Researcher: How does a small helical binder grip a site that mixes greasy side chains, charged groups and backbone available for hydrogen bonding? The target is an Asp23/Gls24 family envelope stress response protein from Pseudonocardia.

Its sequence is: MTEVRYHVGERLLARLAARHARQVPGVAGLHPAGATARVEGGSAEVALAIVTRLGYNCRDVAVAVQRAVGGALTRYTGLDVRVRVTITDVLLD

The starting 70-residue minibinder is: SEEMTKEEAREYFRNALNVVKRIKAMKASKEEKRKIFLKFLNQLEYPGISDKKKLEKMKKKLEEEFEKNQ

Predicted structure:
């Protein structure tokens, strides 16, 4: 019934999440395949594996990413969006 | 912020350990590597680790790895 839309929506949502995460100060990029989304009922679960820049507090970056991505995706979709952020690497300069 | 699960904490530590290994492999003086390591260590504040002793234990293990074979 909605399977095709469901899968397409999840990939688009993951790409949007990644795009917004990259705009947050202290995010250097994402781990390969580091943005996934799952939509179930009226909610979405988004997982982001990010690479931070050296010199940025990991807690502050993670919270900023959750806030920015969660806010943007909620406004775009109207869903209850939960964002989980994992820091997998730090870009050394 | 929610407290990390044990698995999440292990993954976080494993990732941090890999960063330390890459600092050790940098083309830089020992003094410069130590400055970078300390900067990295100081940014490891994590919202899911409320137990100060656990965080210090992790930092100590990272220091041990940094000093190994240097």
């Amino acid at each position: 019934m909605t399977e095709v839309r469901y899968h397409v929506g999840e990939r688009l949502l993951a790409r949007l999440a990644a795009r917004h995460a990259r705009q947050v100060p202290g995010v250097a990029g994402l781990h390969p395949a580091g943005a996934t989304a799952r939509v179930e009922g009226g909610s979405a679960e988004v997982a982001l594996a990010i690479v931070t820049r050296l010199g940025y507090n990991c807690r502050d970056v993670a919270v900023a990413v959750q806030r920015a991505v969660g806010g943007a995706l909620t406004r775009y979709t109207g869903l209850d969006v939960r964002v989980r952020v994992t820091i997998t690497d730090v870009l050394l300069d | 912020s929610e407290e990390m699960t044990k698995e999440e904490a292990r993954e976080y530590f494993r990732n941090a350990l890999n960063v330390v290994k890459r600092i050790k492999a940098m083309k830089a003086s020992k003094e410069e590597k130590r400055k970078i390591f300390l900067k990295f260590l100081n940014q490891l504040e994590y919202p899911g680790i409320s137990d100060k002793k656990k965080l210090e234990k992790m930092k100590k293990k990272l220091e041990e790895e940094f000093e190994k074979n240097q």

Modeller: The binder's first two helices and the loop after them lie against the target's 54–59 and 85–92 stretches. All structures and changes in binding here are predicted, not measured.

Researcher: The first round is A to M at position 16, in helix 1, where alanine makes no steady target contact. Would it bind better or worse?

Modeller: Far better, by prediction, and it becomes the working design. M16 rests against the target's V90, so its longer, flexible side chain probably fills space that alanine cannot reach.

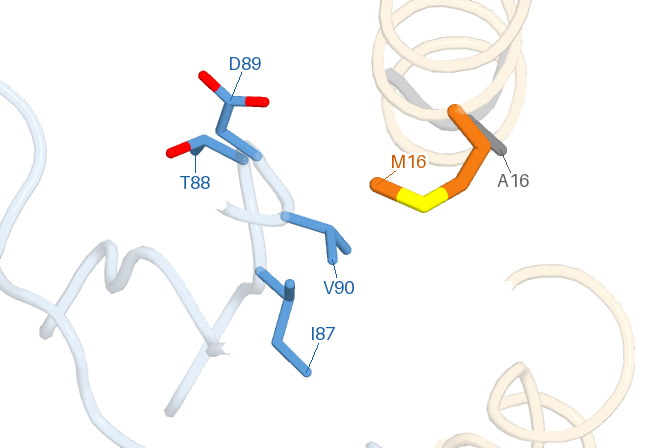
A to M at position 16, with the old side chain gray, the new one orange, and target residues I87, T88, D89 and V90 blue. The close-ups each come from a single predicted structure, whose polar contacts are dashed; only those that persist from model to model count as bonds in the text.

Researcher: The binder's loop residue E45 hydrogen-bonds to target N57 and pairs backbones with R59. True or false: E to M at position 45 strengthens binding.

Modeller: False; predicted binding weakens. Methionine touches R59, but both hydrogen bonds go, as does the contact between binder M16 and target V90. A large nonpolar group may sit poorly in this polar spot.

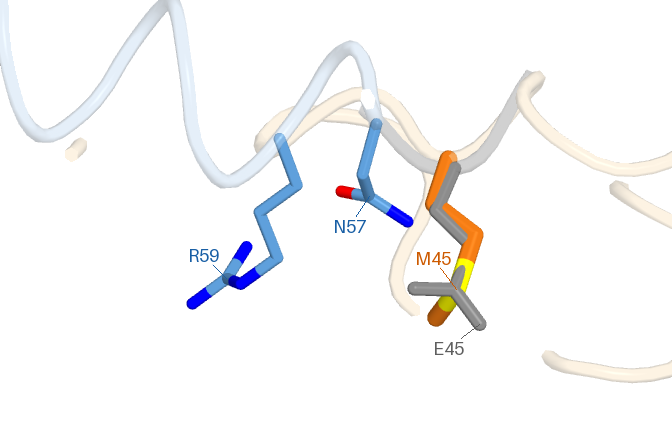
E to M at position 45, beside target N57 and R59.

Researcher: In helix 2, F40 lies against target V90. Is F to H at position 40 an upgrade?

Modeller: No, it's a large predicted downgrade, with no reliable placement of the binder. Smaller, more polar histidine is probably a poor partner for valine.

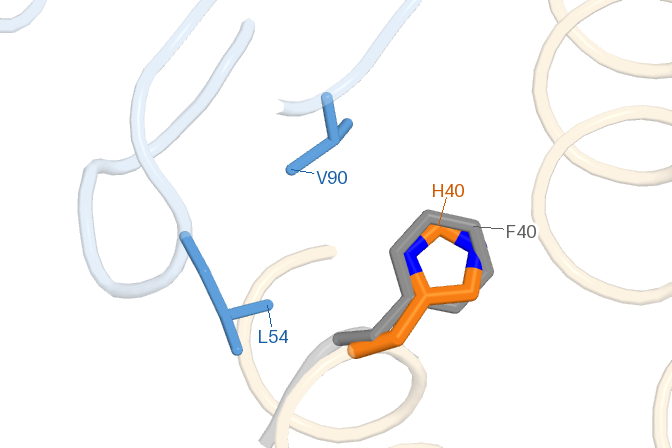
F to H at position 40, beside target L54 and V90.

Researcher: Next come Q to N at position 43, E to D at position 45 and Y to Q at position 46. Q43 touches target L54 and Y56, hydrogen-bonds to the backbone of R53, G55 and Y56, and pairs backbones with C58. E45 bonds to N57 and R59, while Y46 touches target T86 and I87 and bonds to the V85 and I87 backbone. Beneficial, detrimental or neutral?

Modeller: Beneficial in the prediction, and all three are kept. N43 fits against target G55, Y56 and N57, bonds to the N57 backbone and retains the C58 pairing. D45 forms a salt bridge with R59, and Q46 keeps the T86 contact and I87 bond. Binder M4 gains target T86, though other packing from helix 1 is lost. Shorter side chains may fit more snugly, but no single edit can take the credit.

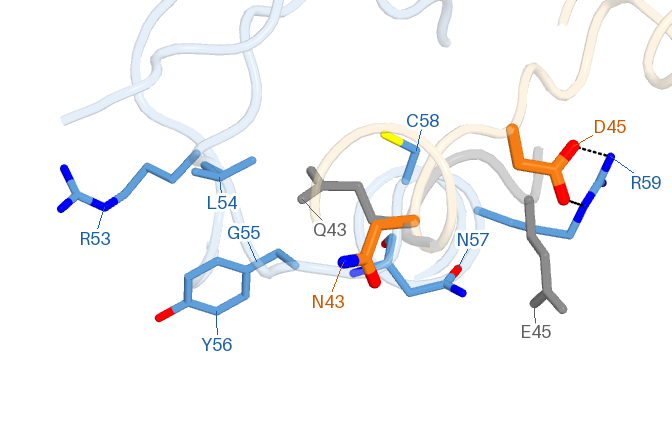
Q to N at position 43 and E to D at position 45, along target R53 through R59.

Researcher: E63, in helix 3, has no lasting contact with the target. Would E to L at position 63 bind better or worse?

Modeller: Better, as modelled, so it joins the working design. Leucine makes no steady contact either, which leaves the gain unexplained.

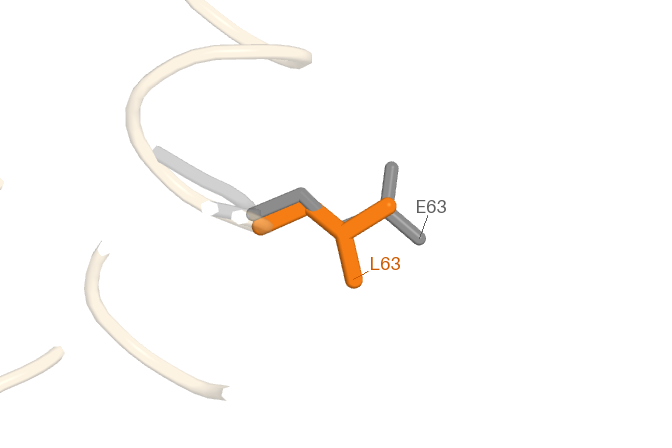
E to L at position 63, with no target residue close enough to draw.

Researcher: M16 now touches target D89, K39 leans on L54 and G55, and N43 holds G55 through C58. True or false: combining M to Q at position 16, K to E at position 39 and N to Q at position 43 strengthens binding.

Modeller: False; computed binding is much weaker, and no dependable pose emerges. Added polarity, reversed charge or the longer amide could each be responsible.

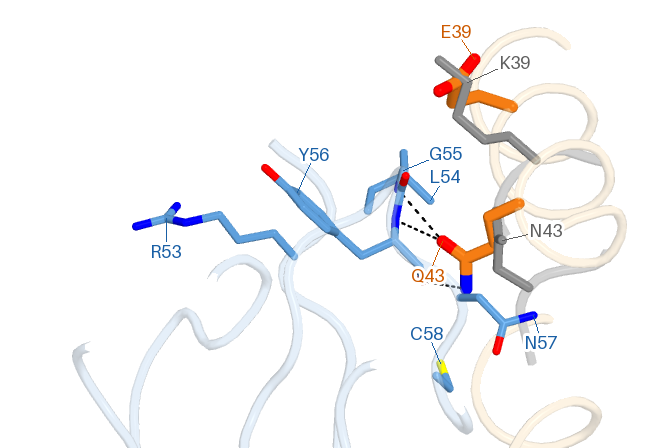
N to Q at position 43 and K to E at position 39, along target R53 through C58.

Researcher: E11, in helix 1, only grazes target H31. Is E to K at position 11 an upgrade?

Modeller: No, it's predicted to be a sideways move, so E11 stays. Lysine finds no steady partner, suggesting that charge matters little at this fringe.

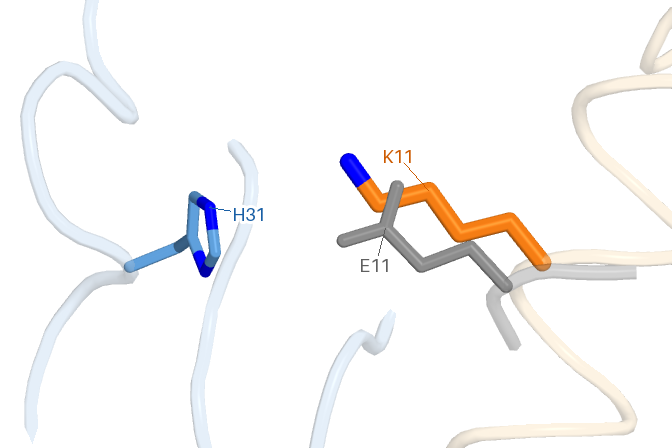
E to K at position 11, near target H31.

Researcher: Take E to D at position 3, M to Y at position 16 and V to R at position 19. Binder E3 brushes target R84, M16 meets D89, and V19 sits against L92. Which label fits: beneficial, detrimental or neutral?

Modeller: Strongly detrimental, by prediction, with no trustworthy bound arrangement. Arginine puts charge beside a leucine, and tyrosine is less adaptable than methionine. Either might hurt, but their effects aren't separated.

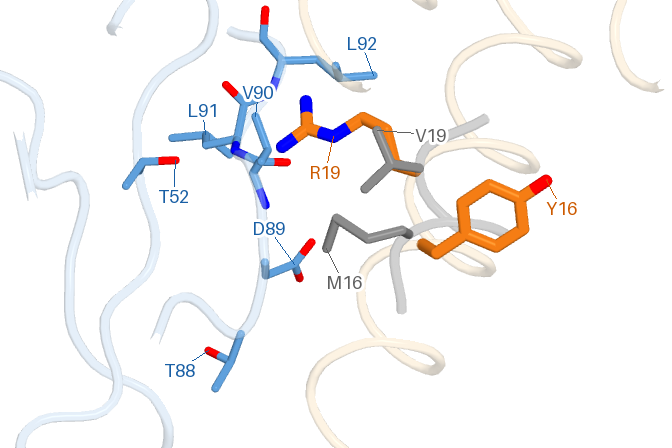
M to Y at position 16 and V to R at position 19, laid onto the earlier pose near target T52 and T88 through L92.

Researcher: E8, in helix 1, forms a salt bridge with target R84. Would E to D at position 8 bind better or worse?

Modeller: Neither; predicted binding is about the same, and E8 stays. The shorter acid loses the bridge, which therefore seems to contribute little, as is common when water competes for the charges.

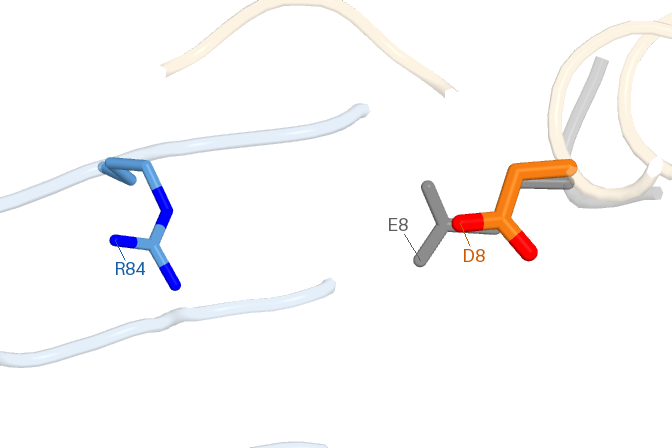
E to D at position 8, near target R84.

Researcher: Besides that E8 bridge, binder N15 bonds to the target's T88 backbone, and D45 pairs with R59. True or false: E to Q at position 8, N to S at position 15 and D to I at position 45 together strengthen binding.

Modeller: False; modelled binding falls sharply. Q8 hardly reaches R84, S15 keeps the T88 bond, and I45 touches R59 with a backbone bond but no salt bridge. Binder M4, M16 and V19 lose their packing. Bulky isoleucine may disturb the fit, though it isn't tested alone.

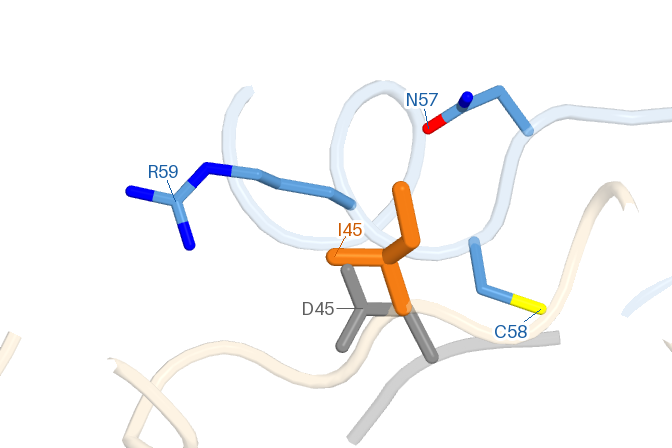
D to I at position 45, beside target N57, C58 and R59.

Researcher: Binder Y12 rests on target I87, I36 skims L54, and N43 holds G55 through C58. Is Y to V at position 12, with I to F at position 36 and N to M at position 43, an upgrade?

Modeller: No, it's a steep computed downgrade. F36 reaches L54, and M43 contacts L54, Y56, C58 and V90, but the bond to the N57 backbone disappears. V12 gives up I87 and only brushes T86, while binder Q46 and P47 lose contacts. The added greasy packing apparently cannot offset those losses.

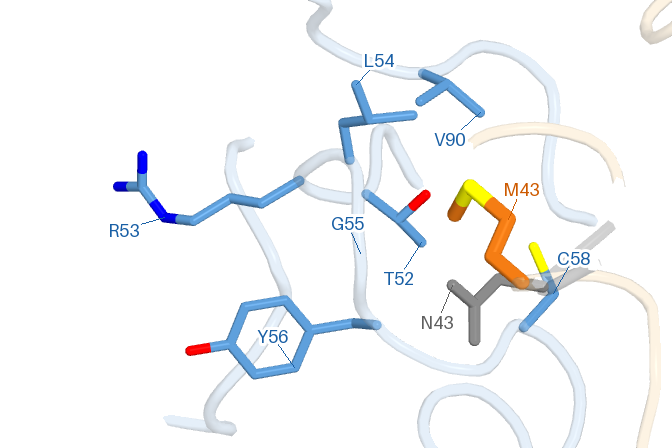
N to M at position 43, among target T52 through Y56, C58 and V90.

Researcher: D45 both touches target R59 and pairs with its charge. Choose a label for D to A at position 45: beneficial, detrimental or neutral.

Modeller: Neutral in the prediction, so D45 remains. Alanine still touches R59, although binder N43 loses target G55 and P47 loses I87. The salt bridge appears dispensable.

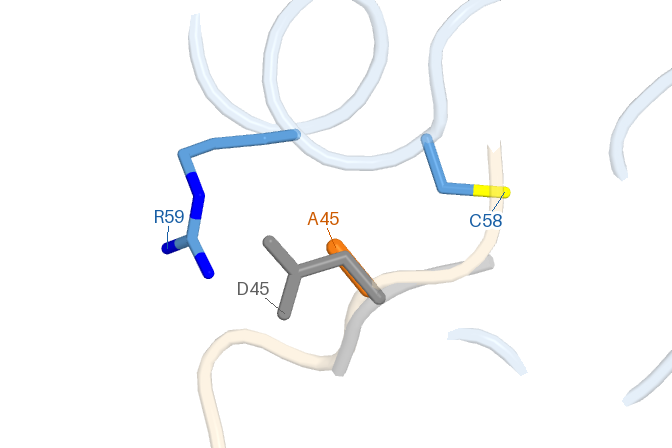
D to A at position 45, beside target C58 and R59.

Researcher: Starting from the same aspartate against R59, would D to L at position 45 bind better or worse?

Modeller: Far worse, as computed. The binder shifts, the L45 backbone bonds to target N57, and binder M4, M16 and V19 lose their former partners, with N15 and V19 settling against T88 and V90. Since alanine is tolerated, nonpolar bulk is a likelier cause than lost charge.

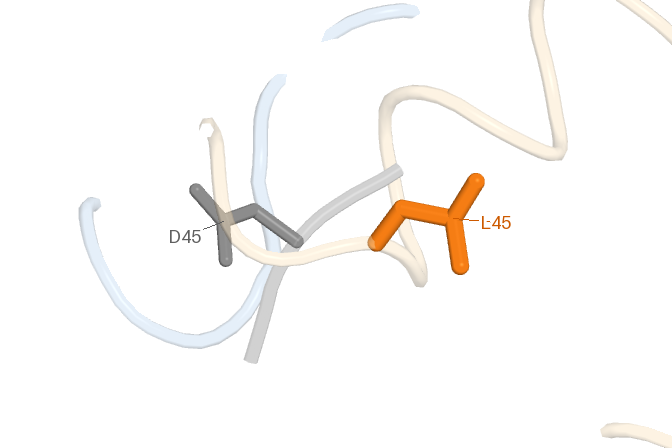
D to L at position 45, with the old binder laid onto the new pose and no target residue close enough to draw.

Researcher: Binder N15 bonds to the target backbone at T88, N43 does so at N57, and I36 just reaches L54. True or false: N to Y at position 15, I to Y at position 36 and N to L at position 43 together strengthen binding.

Modeller: False; binding is expected to be much weaker, and the pose is uncertain. Leucine cannot make asparagine's side-chain hydrogen bond, and the rings may crowd the interface, but the blame can't be divided.

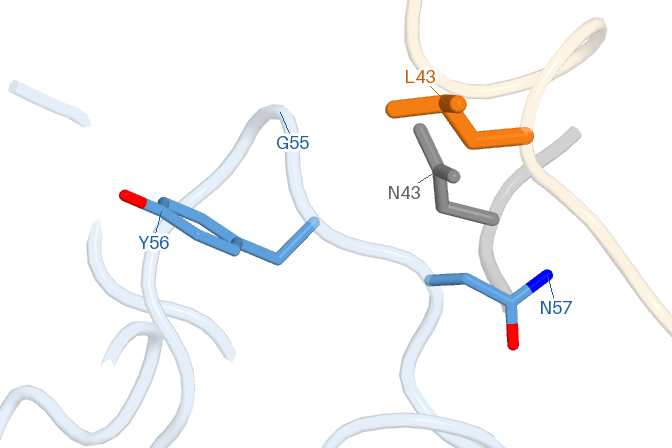
N to L at position 43, beside target G55, Y56 and N57.

Researcher: What about N to K at position 43 alone, replacing the amide that nestles along target G55 through C58? Is that an upgrade?

Modeller: No, it's a large predicted downgrade. Lysine keeps the packing and the C58 backbone pairing but loses the bond to the N57 backbone. Binder M4 and M16 lose contacts, and N15 trades its T88 bond for packing. This suggests the site prefers a short, neutral hydrogen-bonding group.

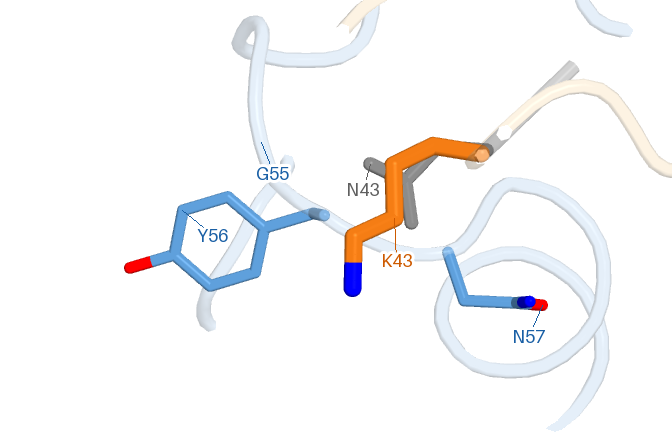
N to K at position 43, beside target G55, Y56 and N57.

Researcher: Binder E11 grazes target H31, M16 touches D89, and the loop's P47 sits against A62 and I87. Are E to Y at position 11, M to F at position 16 and P to M at position 47 together beneficial, detrimental or neutral?

Modeller: Heavily detrimental, by prediction, with no convincing pose to inspect. Losing proline may loosen the loop, or a rigid ring may not fit where methionine does.

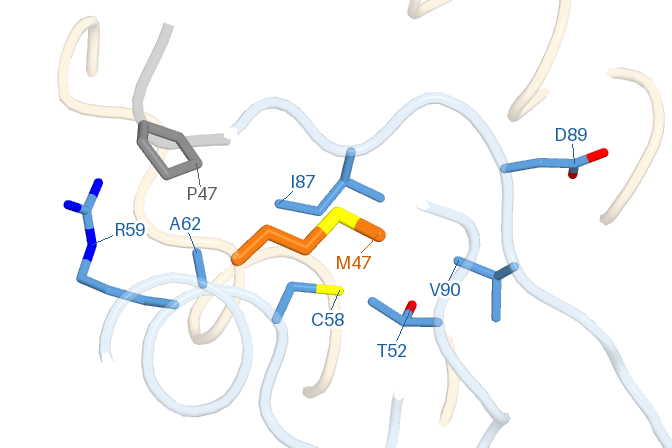
P to M at position 47, laid onto the earlier pose near target residues including R59, A62 and I87.

Researcher: Which design comes out best overall?

Modeller: The one carrying A to M at position 16, Q to N at position 43, E to D at position 45, Y to Q at position 46 and E to L at position 63. It is predicted to bind far better than the start, with a confidently modelled interface.

Its sequence is: SEEMTKEEAREYFRNMLNVVKRIKAMKASKEEKRKIFLKFLNNLDQPGISDKKKLEKMKKKLLEEFEKNQ

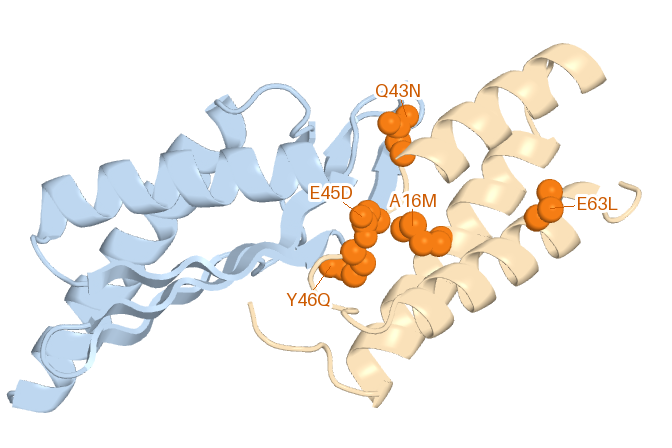
The final complex, with the target pale blue, the binder pale orange and side chains that differ from the start as orange spheres.

Researcher: So what does this target want from a binder?

Modeller: The predictions favor nonpolar packing around target D89 through L92, with flexible methionine at binder position 16 and phenylalanine at 40, alongside V19 and I23. Against target G55 through C58, they favor asparagine at 43, bonding to backbone. Position 45 does well with a small residue, either aspartate or alanine. Binder Y12, Q46 and P47 cover target T86 and I87, though none is tested alone, and leucine at 63 helps for reasons the contacts don't reveal.

They disfavor histidine at 40, lysine at 43 and bulky nonpolar residues at 45. Rings at 16 and greasy residues at 43 also look risky, though only from combined edits. Close fit and backbone hydrogen bonds appear to matter more than salt bridges to target R59 or R84.